The target is a DUF3830 family protein from Actinomycetes.

Target sequence: MSEADGWWFQRTWNDFRRGTARARLSWDGGSAGVLLYDEGVPRTAAAVRAALPLRTQVVNTAWSGEMLMATETFGLAAGAAENAVRLVRPGDLTWDGKYGEICVVYGDAECRLPSGPNTVTVFGQVTDNLEGLAAFGRRRRFHGAGALRLAAEEGA

Starting binder sequence: GVEEYIDDFFEREGAADVVEDFLLIIKVFVKHHGLSEDASAEEIVSHMGPDEEEHMQEVARGQGLDISADDLVSLIASVARHAKARQ

All structures and outcomes here are computed predictions, and none has been confirmed by experiment.

Q: Binder V59, in helix 4, packs against target H143 and G144. What does V59F do?

A: Predicted affinity is lower, so the starting design remains the reference, the best design so far. The variant has no reliable pose, perhaps because the ring is too bulky for this spot.

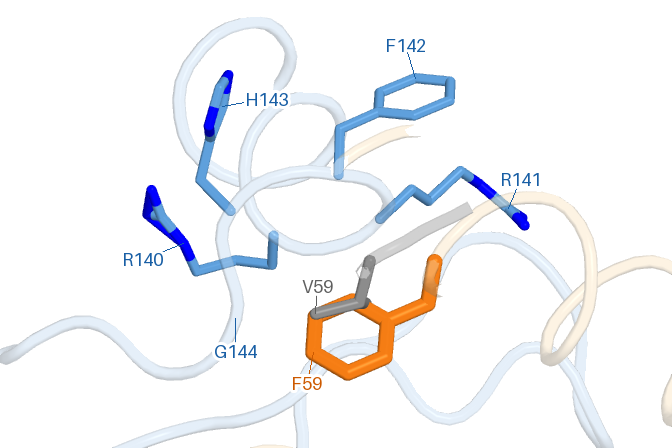
V59F beside target R140 to G144, with the old side chain gray, the new one orange and target residues blue. Throughout, dashed lines are the polar contacts of just the one model drawn; the description keeps to bonds found in a majority of the models.

Q: Binder H33, in helix 2, rests on target loop residue P114. How does H33N fare?

A: Predicted affinity is about the same, and the reference stays. N33 only grazes P114, while binder H32 gains contact with target Y99. The ring at 33 seems dispensable.

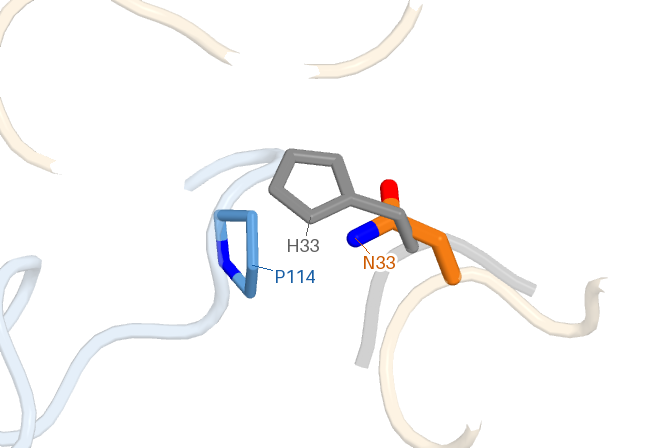
H33N beside target P114.

Q: What about V59I, which adds a carbon to the binder valine touching target H143 and G144?

A: The variant has lower predicted affinity and no dependable placement. Isoleucine keeps valine's branching and hydrophobicity, so size is the likely problem.

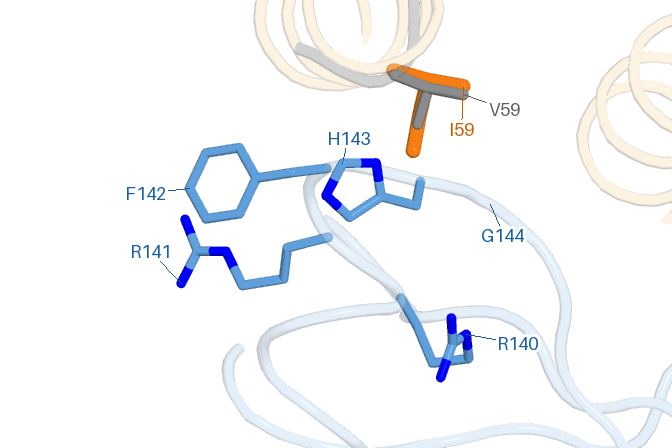
V59I with target R140 to G144.

Q: How does V59K, a long, charged side chain, compare at that same contact with target H143 and G144?

A: Predicted affinity is lower, and the pose is uncertain. Lysine may be too long, and its positive charge may sit poorly near the target's arginines.

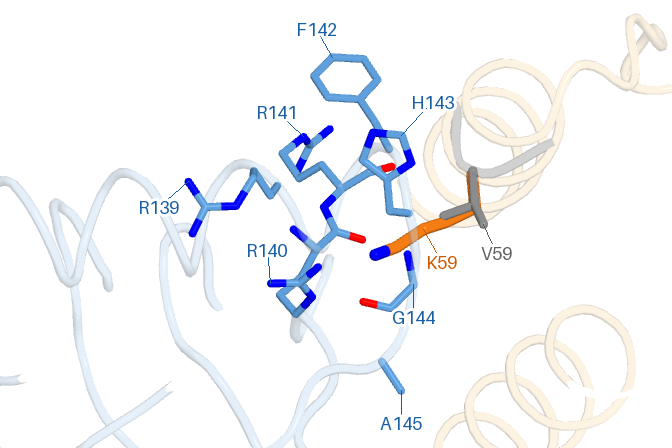
V59K laid onto the reference pose, with target R139 to A145.

Q: Binder F29, in helix 2, only brushes target W63. What happens with F29V?

A: There is little change in predicted affinity, and the substitution is not kept. V29 makes no lasting target contact, suggesting that the ring contributed little to the interface.

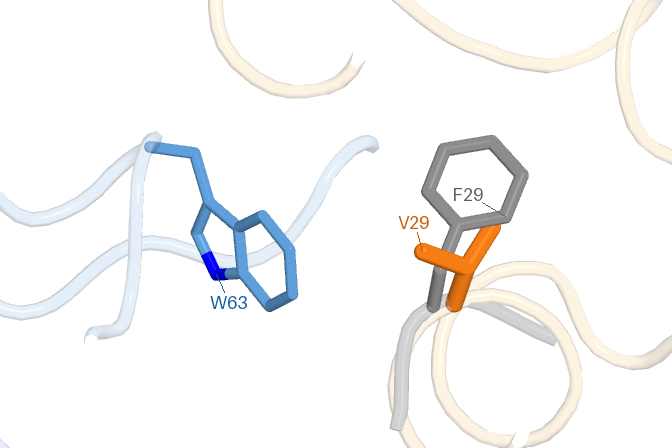
F29V near target W63.

Q: Binder K31, in helix 2, hydrogen-bonds to target T73 and the Y99 backbone, packs on Y99 and E101, and forms a salt bridge with E101. What is the effect of K31Y?

A: Predicted affinity comes out lower, with no well-defined pose. Tyrosine lacks the flexible, positively charged tip that probably lets lysine satisfy these partners together.

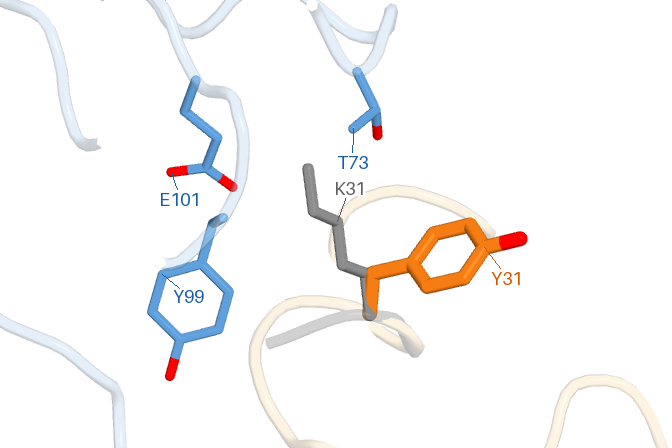
K31Y laid onto the reference pose, with target T73, Y99 and E101.

Q: And K31E, which reverses the charge facing target T73, Y99 and E101?

A: This also gives lower predicted affinity and no trustworthy placement. Glutamate would likely repel E101, and it cannot donate a hydrogen bond to a backbone carbonyl.

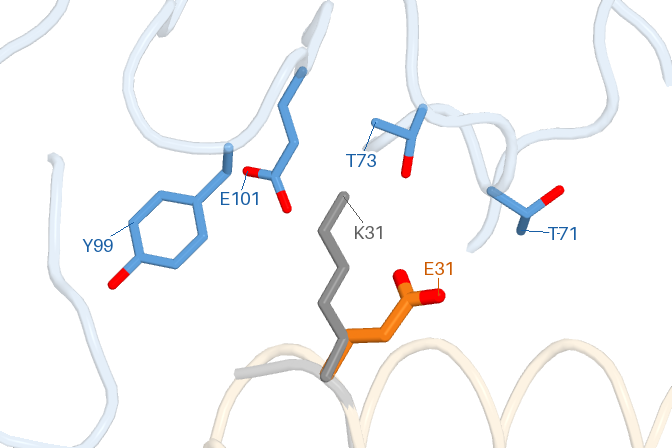
K31E laid onto the reference pose, with target T71, T73, Y99 and E101.

Q: Binder H32, in helix 2, nestles among target W63, M69, E101 and P114 and hydrogen-bonds to E101. What follows from H32G?

A: Predicted affinity is lower, and no reliable complex emerges. Glycine leaves no side chain for packing or hydrogen bonding, and it may also loosen the helix.

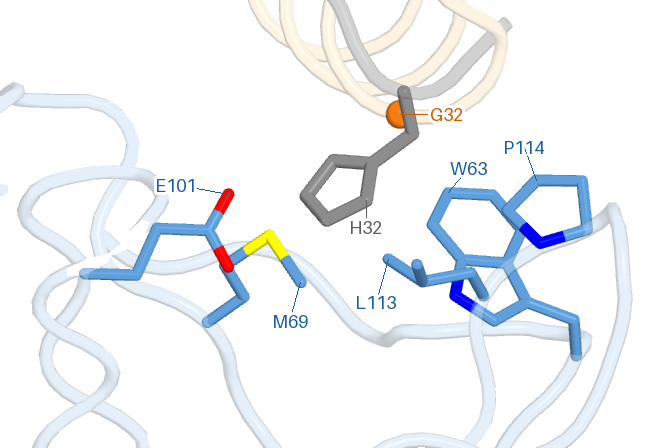
H32G laid onto the reference pose, with target W63, M69, E101, L113 and P114.

Q: What does F29M do to the binder position that grazes target W63?

A: Predicted affinity is higher, and this variant becomes the reference. M29 has no persistent target contact, though binder H32 now reaches target L113. The effect may be indirect, since the contacts offer no clear explanation.

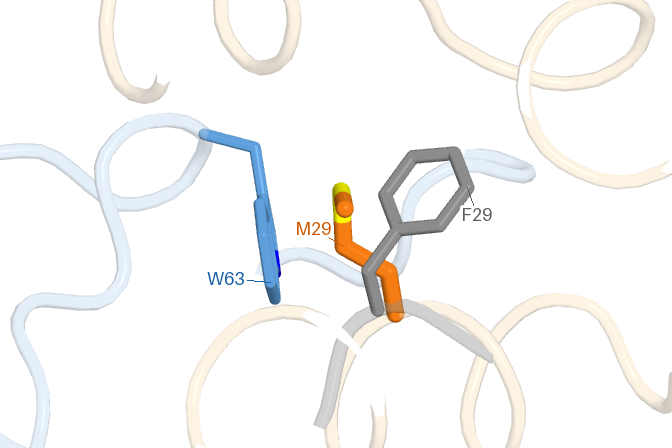
F29M near target W63.

Q: Binder V28, in helix 2, packs against target V59, W63, M69 and T71. How does V28F compare?

A: Predicted affinity is much lower, and the binder has no dependable pose. Valine probably fits this largely hydrophobic patch closely, leaving no room for a ring.

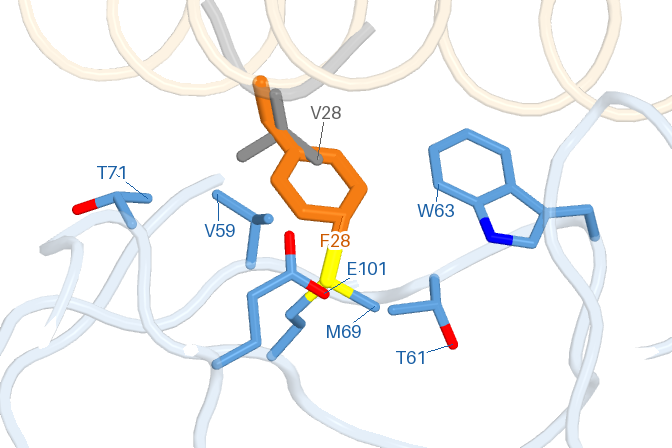
V28F with target V59, T61, W63, M69, T71 and E101.

Q: In helix 4, binder D51 touches target A62, and binder Q63 hydrogen-bonds to the backbone of target H143. What do D51E and Q63R do together?

A: The pair gives higher predicted affinity, and both enter the reference. E51 still touches A62, and R63 keeps the hydrogen bond while also packing on H143. Binder H32 loses target L113. The added packing may help, but neither substitution can be credited alone.

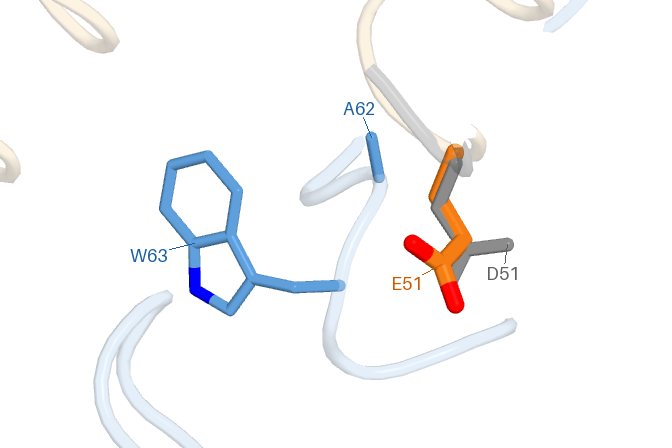
D51E with target A62 and W63.

Q: On this new reference, how does V59L fare where the binder valine meets target H143 and G144?

A: Predicted affinity is lower. L59 only skims target R141 to G144, and binder L24 loses target Q57 and A145. Binder D21 trades packing on A145 for a hydrogen bond to its backbone, while binder M29 and H32 gain target W63 and L113, respectively. The larger side chain appears to shift how the binder sits.

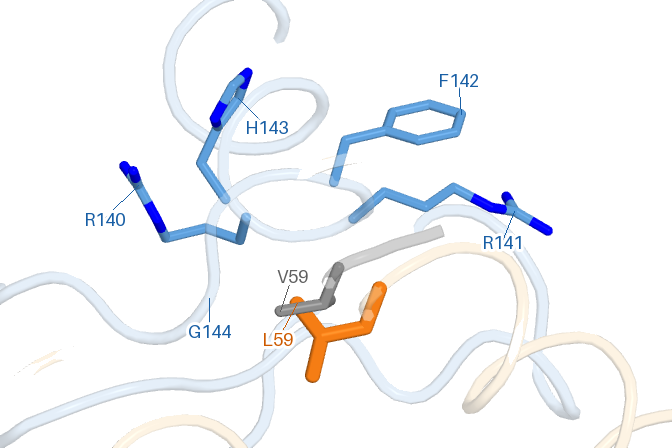
V59L with target R140 to G144.

Q: Binder H33 rests on target P114, and binder V59 on target H143 and G144. What comes of combining H33Y and V59I?

A: Together they yield lower predicted affinity. Y33 keeps P114, but I59 retains only G144. Binder K31 loses its hydrogen bond to target T73 and binder L24 loses target A145, while binder D21 and H32 change as they did with V59L. Isoleucine is a plausible cause given its earlier result, though tyrosine's share is unknown.

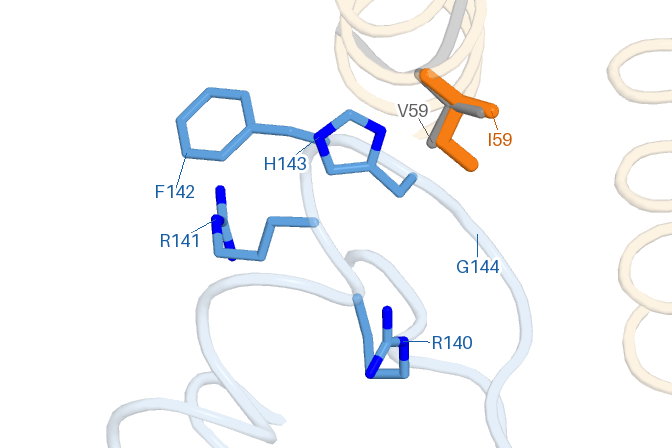
V59I with target R140 to G144.

Q: Binder M29 has no stable contact with the target. What does M29L do?

A: Predicted affinity is much lower. L29 merely brushes target W63, which does not explain so large a change. Packing within the binder may be involved.

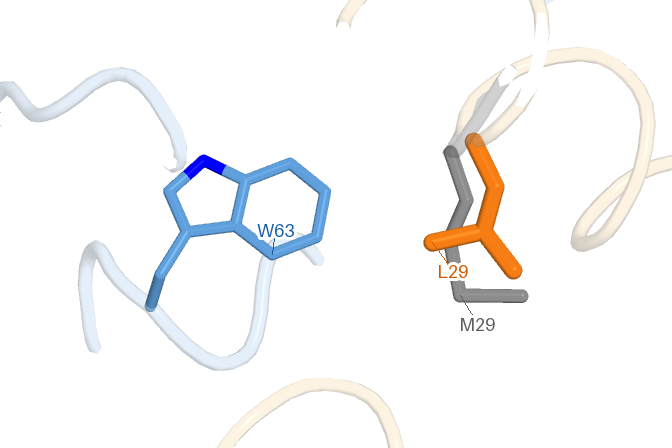
M29L near target W63.

Q: Binder E58, in helix 4, forms a salt bridge with target R141 and packs on F142. What is the result of E58Q?

A: Predicted affinity is higher, making this the reference. Q58 gives up the salt bridge but keeps F142, while binder E52 gains target A62 and binder H55 gains target N60. An exposed salt bridge can be worth little, and the neutral amide may let the helix settle more closely.

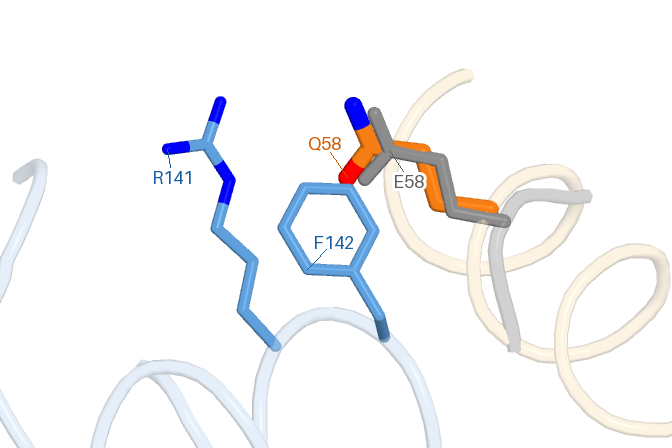
E58Q with target R141 and F142.

Q: Binder R63 packs on target H143 and hydrogen-bonds to its backbone. How does R63N compare?

A: Predicted affinity is much higher, and N63 is carried forward. It keeps only the hydrogen bond. Binder E51 and E52 lose their packing on target A62, and binder V59 loses a contact it had picked up with target F142. These losses do not explain the gain, but a short, neutral side chain may make the same bond with less flexibility to give up.

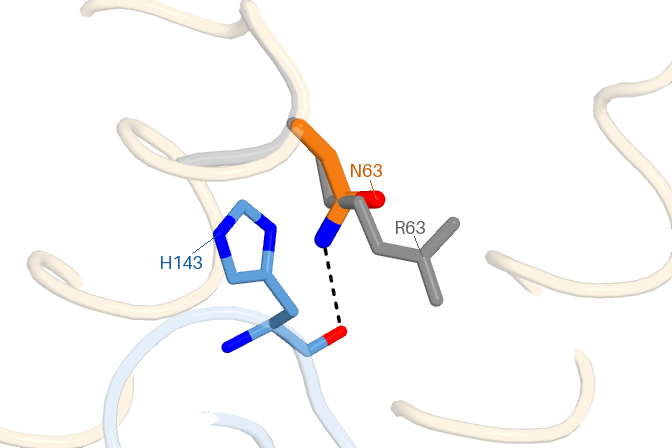
R63N beside target H143.

Q: Binder E51 now only grazes target A62 and W63. What happens with E51D?

A: Predicted affinity is essentially unchanged, so E51 stays. D51 touches the same residues just as lightly, suggesting that side-chain length matters little here.

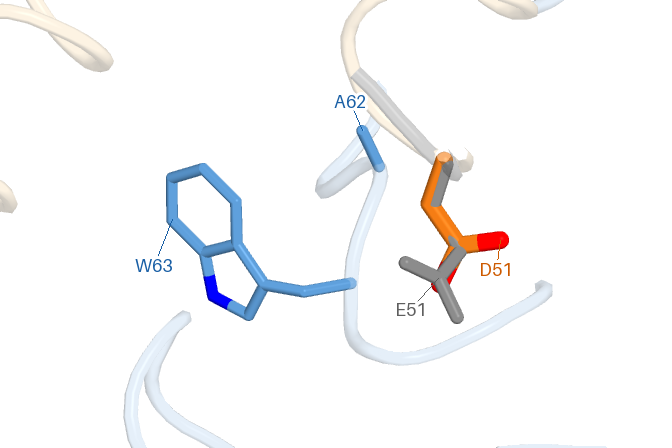
E51D with target A62 and W63.

The best design carries F29M, D51E, E58Q and Q63N relative to the start. Its predicted affinity is much higher, and its interface is modelled with confidence.

Final binder sequence: GVEEYIDDFFEREGAADVVEDFLLIIKVMVKHHGLSEDASAEEIVSHMGPEEEEHMQQVARGNGLDISADDLVSLIASVARHAKARQ

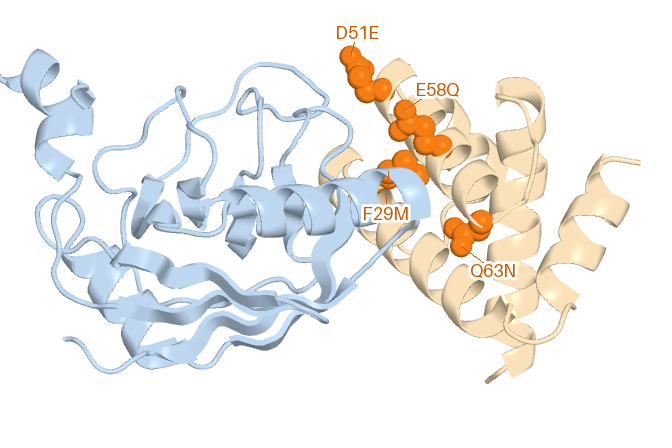
The final complex, with the target pale blue, the binder pale orange and side chains that differ from the start as orange spheres.

Against this target, the predictions favor a binder anchored by helices 2 and 4. In helix 2, they favor a compact hydrophobic V28 against target V59, M69 and T71, a positive K31 reaching target T73, Y99 and E101, and an H32 that packs near target W63 while hydrogen-bonding to E101. In helix 4, they favor a small V59 against target H143 and G144, a neutral Q58 on target F142, and a short N63 bonded to the target H143 backbone.

Binder position 33 tolerates asparagine, and 51 accepts either acid. Methionine does best among the residues tried at 29, for reasons the contacts leave open. The predictions argue against a bulky ring at 28, leucine at 29, loss of the positive charge at 31, glycine at 32 and anything larger than valine at 59.